The target was a non-specific lipid-transfer protein from Linum.

Target sequence: MISQSATRSDAAVVGCNDVRSKAGPCLSYAEGKGDQNTVPPACCDGMRNISAEAKTVEDKKGVCNCLRQVFQMFKKGLVDSWLQQIPGRCGVDVPFKLSIDADCDRFDIETPLV

Starting antibody Fv, numbered sequentially along each chain: VH: EVQLVESGGGLVQPGGSLRLSCAASGFTFSYADLDWVRQAPGKGLEWVADVFLNRDKTIYNQRFKGRFTLSVDRSKNTLYLQMNSLRAEDTAVYYCARLTVETHGLTYWGQGTLVTVSS VL: DIQMTQSPSSLSASVGDRVTITCKASQDIFFLAAWYQQKPGKAPKLLIYSASSLHTGVPSRFSGSGSGTDFTLTISSLQPEDFATYYCQQRMGNIATFGQGTKVEIK

Predicted complex (target, then binder):
């Protein structure tokens, strides 16, 4: 799934506004609202779209950094255990730990293209 | 059908106390996020407080620090707003509203209850 | 706290007019703005969430746009039932702030 790619014609890196918009429906759940077992469908769709758009290591690092900026802004209200469970509950492969303390420099050590 | 019904408003003297109720139905109360929002006559909306019932977490507008307190009776699906040390500027219609996760917004509102603080 | 400043405070318009109301946040709230409509003696009603998403049952003549700090509510062709007061809202960190409201009156 993870690959390195050439620079895209309409953007060099995944844009933070796009990431934030797609992750926006996750906010209430990530704040511990509602049933822990029920992630909003729009949140799961957004995470799926982010995953599909983030093809290169550079894209994935960009997504991680964009989300980390959001996490810093909201961190008083975020429930990290609920945040971390979003990928698994949605069935979405996210290439980094979705956490307030996400390490955006470590996921590029995942299995390279062989 | 989601319903929120406020009650307990009325006339009270400055310095007095009043407890408002919000009776809720039509949704799982234990997972709800409920707000109190007020509106003084002829004025705009002002957020008062929020409770995340699944976590028993409350957040208050700092303007009302120490004077307003939320509590719940889960057996009656009812949220309360205890208002103490009331002042003339607390005169308002008080709304109970429910935030829904999918909108991150106040999707359902009660019809409000009027509190008048006057000597 | 994040302040939400609406413009204008009031306006007069005729049925069929295009109406634009703006809201400025004192800091970046991304796409996390909501708009409410309120008629006299009634509770507010959610119109727009996440800056541009129409809540269920809201007529398509309502639209929202913006991101960051600048947000706009537009009514493309004003109808008699649209004469009301409109509020924007932010909810960063679960601390909500409403704009002061914009009253839309019949000309």
């Amino acid at each position: 799934m993870i690959s390195q790619s050439a620079t895209r014609s309409d953007a060099a890196v995944v844009g933070c506004n796009d990431v934030r918009s797609k992750a926006g429906p996750c906010l209430s759940y990530a704040e511990g609202k509602g049933d822990q077992n029920t992630v909003p469908p729009a949140c799961c769709d957004g995470m799926r779209n982010i995953s599909a758009e983030a093809k290169t290591v550079e894209d994935k690092k960009g997504v991680c950094n964009c989300l980390r900026q959001v996490f810093q802004m909201f961190k008083k209200g975020l429930v990290d255990s609920w945040l971390q469970q979003i990928p698994g509950r949605c069935g979405v492969d996210v290439p980094f730990k979705l956490s307030i303390d996400a390490d955006c420099d470590r996921f590029d050590i995942e299995t390279p293209l062989v | 059908e989601v319903q929120l019904v406020e009650s307990g408003g009325g006339l009270v003297q400055p310095g007095g106390s009043l407890r408002l109720s919000c009776a809720a139905s039509g949704f799982t109360f234990s997972y709800a996020d409920l707000d109190w929002v007020r509106q003084a006559p002829g004025k705009g909306l002002e957020w008062v407080a929020d409770v995340f019932l699944n976590r028993d977490k409350t957040i208050y507008n700092q303007r009302f620090k120490g004077r307003f307190t939320l509590s719940v009776d889960r057996s009656k699906n009812t949220l309360y707003l205890q208002m103490n040390s009331l002042r003339a500027e607390d005169t308002a219609v008080y709304y109970c509203a429910r935030l829904t996760v999918e909108t991150h917004g106040l999707t359902y509102w009660g019809q409000g209850t009027l509190v008048t603080v006057s000597s | 706290d994040i302040q939400m400043t609406q413009s204008p405070s009031s306006l007069s318009a005729s049925v069929g007019d295009r109406v634009t109301i703006t809201c400025k946040a004192s800091q970046d709230i991304f796409f996390l703005a909501a708009w409410y409509q309120q008629k006299p003696g009634k509770a507010p009603k959610l119109l727009i969430y996440s800056a541009s998403s129409l809540h269920t049952g809201v007529p398509s003549r309502f639209s929202g746009s913006g991101s960051g700090t600048d947000f706009t509510l537009t009514i493309s062709s004003l109808q008699p039932e649209d004469f009301a007061t409109y509020y924007c809202q932010q909810r960063m960190g679960n601390i909500a702030t409403f704009g002061q409201g914009t009253k839309v009156e019949i000309k």

All structures and binding effects described here were predicted by computation, and none was measured.

The first step combined VH Arg55Tyr with VL Leu32Ile and was predicted to be strongly unfavorable for binding. In the starting design, Arg55 of CDR-H2 lay against target Gly32 and Val79, and Leu32 of CDR-L1 against target Leu27 and Phe74. The variant had no reliable pose, leaving the cause unresolved.

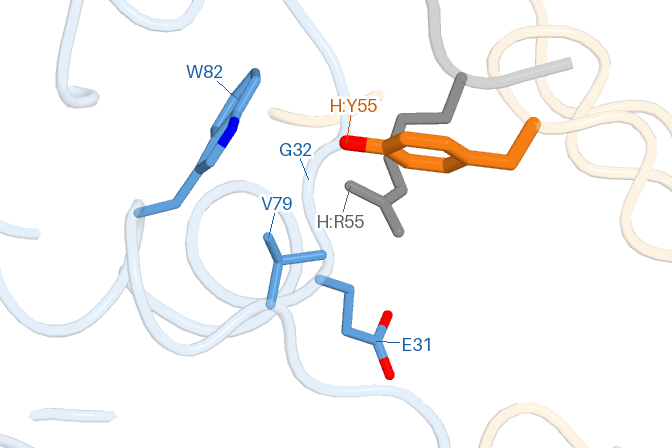
VH Arg55Tyr near target Glu31, Gly32, Val79 and Trp82, with the old side chain gray, the new one orange and target residues blue. Here and below, any dashes link polar atoms that lie close in one sampled model; the text follows the consensus of the predictions, so the two can differ.

Benchmarked against the starting design, the VH Phe52Asn and Asn54Arg variant ranked far lower for predicted binding. Phe52 had rested on target Lys33, while Asn54 hydrogen-bonded to the backbone of target Gly32 and Gly34. A long arginine might suit those close bonds poorly, but no dependable complex emerged to show it.

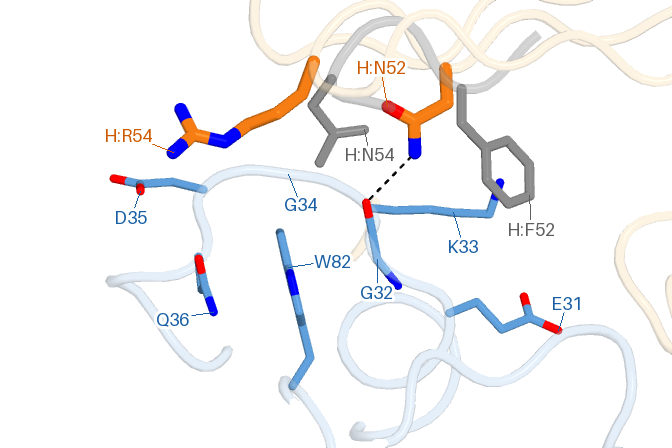
VH Phe52Asn and Asn54Arg beside target residues Glu31 to Gln36 and Trp82.

VL Phe30Met seemed to enhance predicted affinity and was carried forward. Methionine kept the ring's contacts with target Arg20, Val70, Met73 and Phe74, and nearby VL Asp28 gained a contact with Met73. A flexible side chain may have fitted this largely nonpolar helical surface more comfortably.

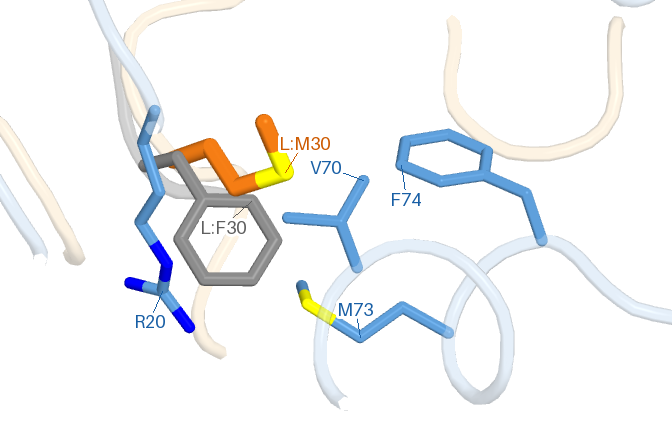
VL Phe30Met among target Arg20, Val70, Met73 and Phe74.

For VH Arg55Lys with VL Asn94Thr, the computation gave much weaker binding. Asn94, in CDR-L3, had hydrogen-bonded to target Glu31 and Lys33. Lysine preserved the charge at VH 55 and threonine the polarity at VL 94, yet the variant could not be placed with confidence.

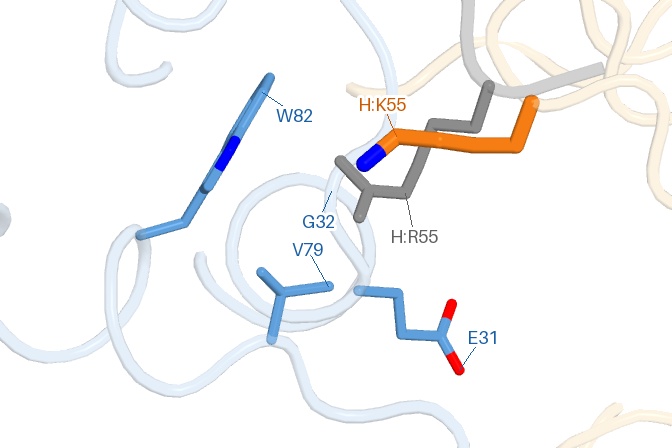
VH Arg55Lys near target Glu31, Gly32, Val79 and Trp82.

The next step, VL Met92Ile, was judged neutral for predicted binding and was not kept. Methionine had reached target Met73 and Phe74, whereas the shorter isoleucine packed only on Phe74, apparently at little cost.

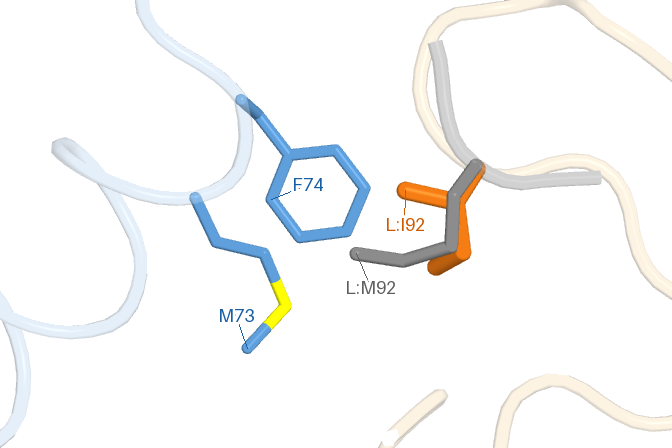
VL Met92Ile beside target Met73 and Phe74.

VH Lys57Ile with VL Asn94Gly was predicted to be highly unfavorable for binding. Lys57 had made no lasting contact with the target, while glycine removed the amide facing target Glu31 and Lys33. Without a trustworthy pose, neither edit could be singled out.

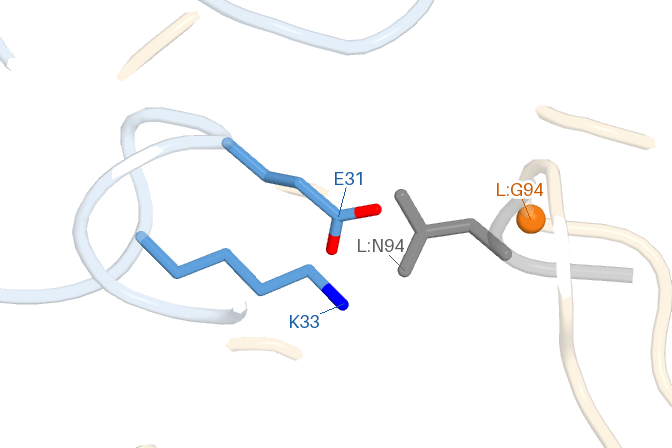
VL Asn94Gly beside target Glu31 and Lys33.

Against the best design so far, the VH Tyr31Ile and VL Asn94Arg variant ranked far lower for predicted binding. Isoleucine retained tyrosine's packing on target Gly34 and Asp35, but arginine held no steady contact, perhaps repelled by target Lys33. Target Gly32 exchanged its contact with VH Arg55 for one with VH Phe52, and VL Phe31 lost target Asn17.

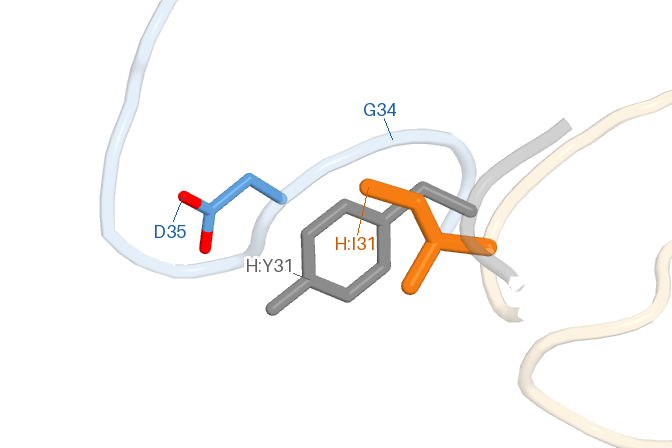
VH Tyr31Ile against target Gly34 and Asp35.

VH Phe52Asn with VL Gly93Ala appeared to raise affinity in the prediction, and both were retained. Position 52 traded packing on target Lys33 for a hydrogen bond to the backbone of target Gly32, a bond that VH Asn54 gave up. Alanine added a glancing contact with target Met73 to glycine's faint ones with Glu31 and Phe74. The credit could not be divided, but the result cast suspicion on Asn54Arg in the second step.

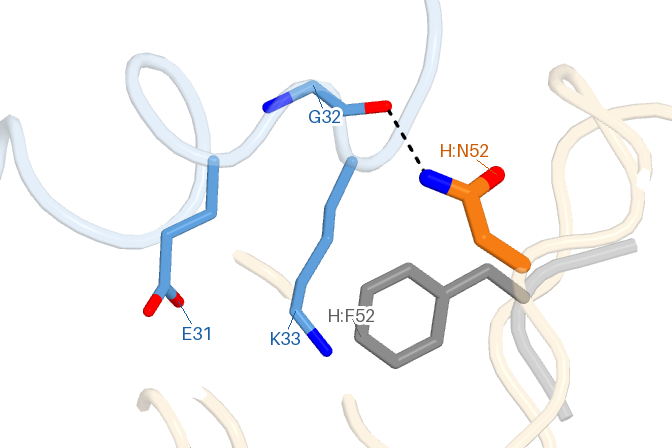
VH Phe52Asn beside target Glu31, Gly32 and Lys33.

Much weaker binding was computed for VH Leu99Asn with VL Phe31Leu. Leu99 of CDR-H3 had packed on target Lys33, which asparagine only grazed. Phe31 had covered target Asn17, Arg20 and Ser21, while leucine reached Ser21 alone. New contacts elsewhere, including a hydrogen bond from VH His104 to target Glu31, apparently did not offset the lost packing.

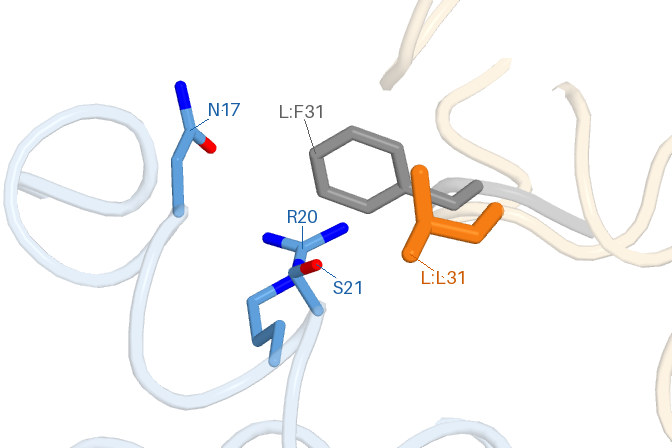
VL Phe31Leu near target Asn17, Arg20 and Ser21.

VL Asn94Gly, tried alone, received a neutral verdict for predicted binding and was not adopted. The hydrogen bond to target Lys33 disappeared, but the binder's backbone still bonded to target Glu31, and VL Ala93 settled onto target Phe74. The amide was thus dispensable, at least in this updated design.

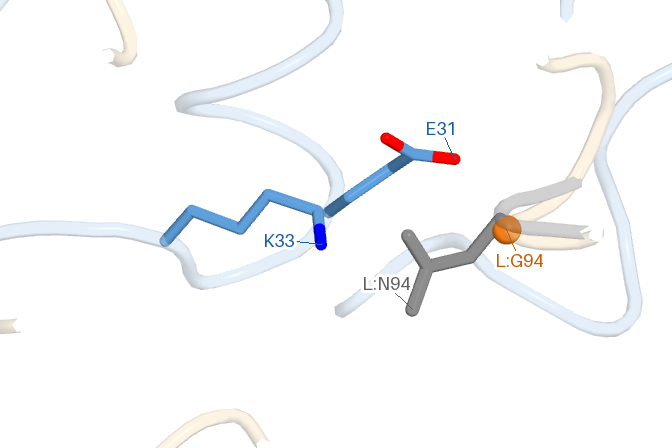
VL Asn94Gly near target Glu31 and Lys33.

VH Tyr31Glu with VL Leu32Ile was unfavorable for modelled binding. Isoleucine kept leucine's contacts with target Leu27 and Phe74, and VH Val101 gained a backbone hydrogen bond to target Ser28. Glutamate, however, lost the packing on target Gly34 and brought a negative charge close to target Asp35, making repulsion a plausible cause.

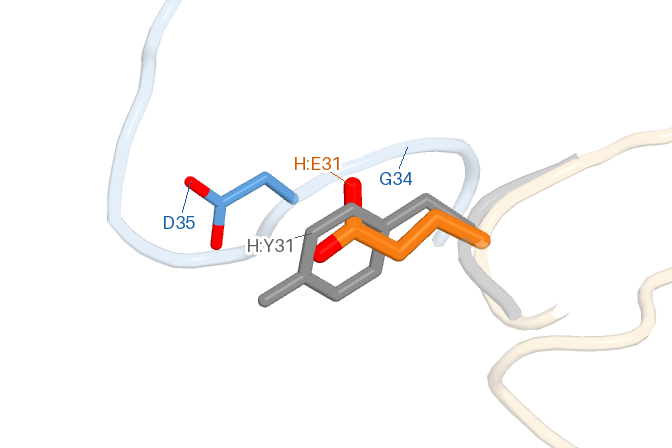
VH Tyr31Glu near target Gly34 and Asp35.

The VL Met92Ile and Asn94Ser variant ranked above the best design so far for predicted binding and replaced it. Isoleucine again kept target Phe74 and released Met73. Serine preserved the backbone bond to target Glu31 and the bond to Lys33, and its hydroxyl added another to Glu31. Since Met92Ile alone had been neutral, serine was the likelier contributor, although the design had changed since that test.

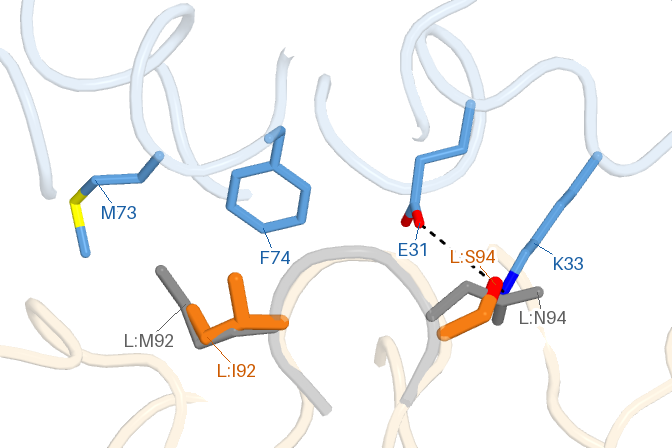
VL Met92Ile and Asn94Ser with target Glu31, Lys33, Met73 and Phe74.

VH Asn54Gln with VL Ile29Val seemed to leave predicted affinity intact, and neither was kept. The longer glutamine exchanged a hydrogen bond to the backbone of target Gly34 for packing on target Trp82, possibly an even trade. Valine lost only a marginal contact with target Met73.

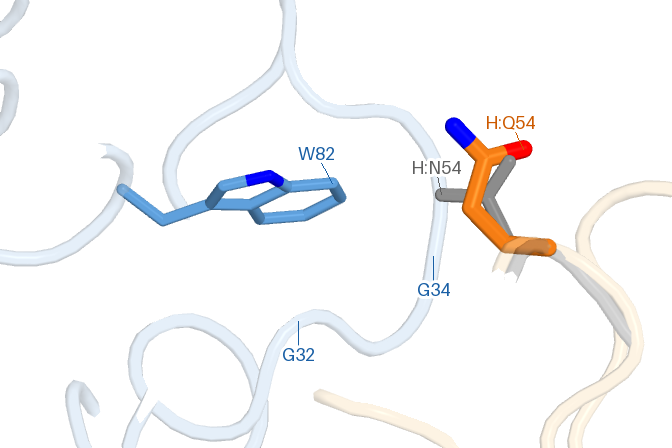
VH Asn54Gln near target Gly32, Gly34 and Trp82.

Weaker binding was computed for VH Asp33Asn with VL Asp28Thr. Asn33 still packed on target Lys33 but no longer formed a salt bridge with it. Thr28 gave up a salt bridge to target Arg20 and merely brushed Met73. Losing two charge pairs probably explained the decline, though their shares were unknown.

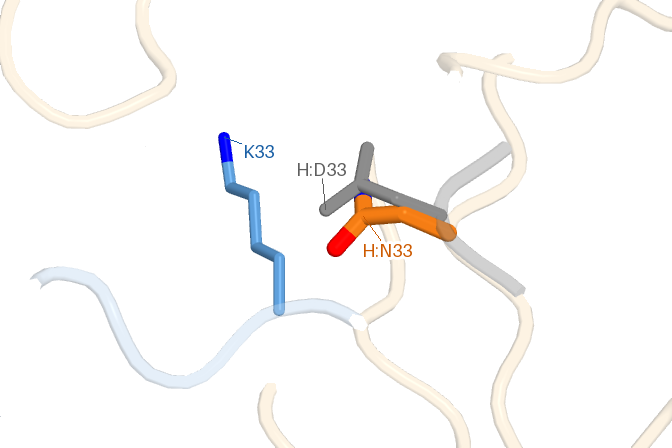
VH Asp33Asn beside target Lys33.

VH Lys57Leu with VH His104Ser was judged stabilizing for predicted binding, and both were carried forward. Leucine lost lysine's fleeting contacts with target Lys76 and Gly77, while serine maintained histidine's hydrogen bond to target Ser28. New hydrogen bonds reached the target backbone, from VH Asn52 and Arg55 to Glu31 and from VH Asn54 to Gly32. Arg55 stopped packing on Gly32, and VL Met30 on target Phe74. A smaller residue at 104, or less positive charge near Lys76, may have let CDR-H2 settle differently.

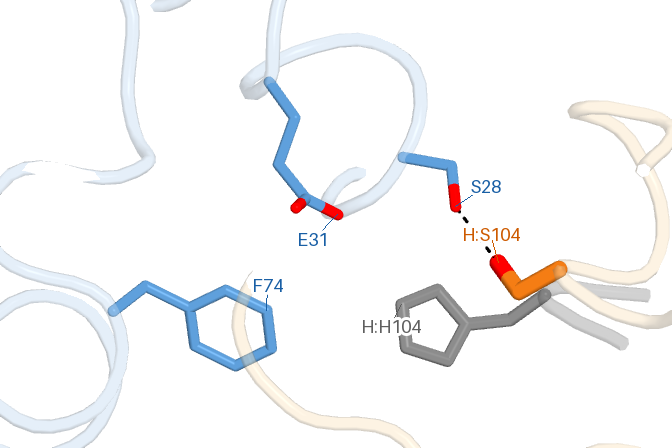
VH His104Ser near target Ser28, Glu31 and Phe74.

This variant was the best overall, with a confidently modelled interface and far better predicted binding than the start. It carried VH Phe52Asn, Lys57Leu and His104Ser, and VL Phe30Met, Met92Ile, Gly93Ala and Asn94Ser.

Final sequence: VH: EVQLVESGGGLVQPGGSLRLSCAASGFTFSYADLDWVRQAPGKGLEWVADVNLNRDLTIYNQRFKGRFTLSVDRSKNTLYLQMNSLRAEDTAVYYCARLTVETSGLTYWGQGTLVTVSS VL: DIQMTQSPSSLSASVGDRVTITCKASQDIMFLAAWYQQKPGKAPKLLIYSASSLHTGVPSRFSGSGSGTDFTLTISSLQPEDFATYYCQQRIASIATFGQGTKVEIK

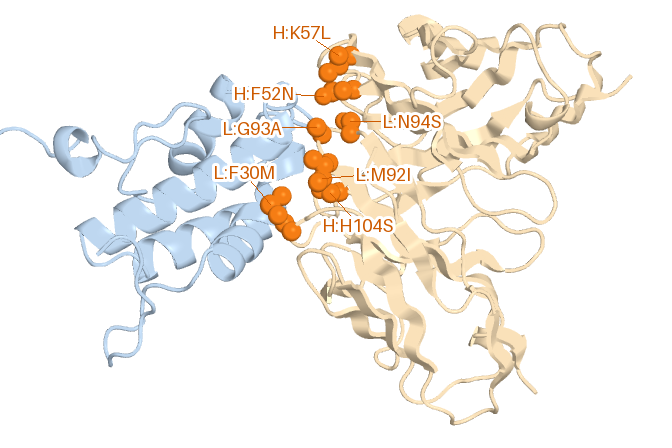
The final complex, with the target pale blue, the binder pale orange and side chains that differ from the start as orange spheres.

The predictions favored polar partners for the target's Glu31 to Gly34 stretch: asparagines at VH 52 and 54 and arginine at VH 55 bonding to its backbone, and serine at VL 94 beside Glu31 and Lys33. Serine also served at VH 104, facing target Ser28, while aspartates at VH 33 and VL 28 paired with target Lys33 and Arg20.

The target's Leu27, Val70, Met73 and Phe74 were best matched by nonpolar, nonaromatic side chains, namely VL Met30, Leu32, Ile92 and Ala93. Rings remained at VH Tyr31, over target Gly34 and Asp35, and VL Phe31, over target Asn17, Arg20 and Ser21. VH Leu99 had supplied packing on target Lys33, and the untested VH Val101 covered target Ser28, Tyr29, Lys33 and Pro40.

The predictions argued against an acid near target Asp35, arginine at VH 54 or VL 94, neutralizing the two aspartates, replacing VH Arg55, and trimming the packing at VH 99 and VL 31. Each of these cautions came from paired edits, so none was established in isolation.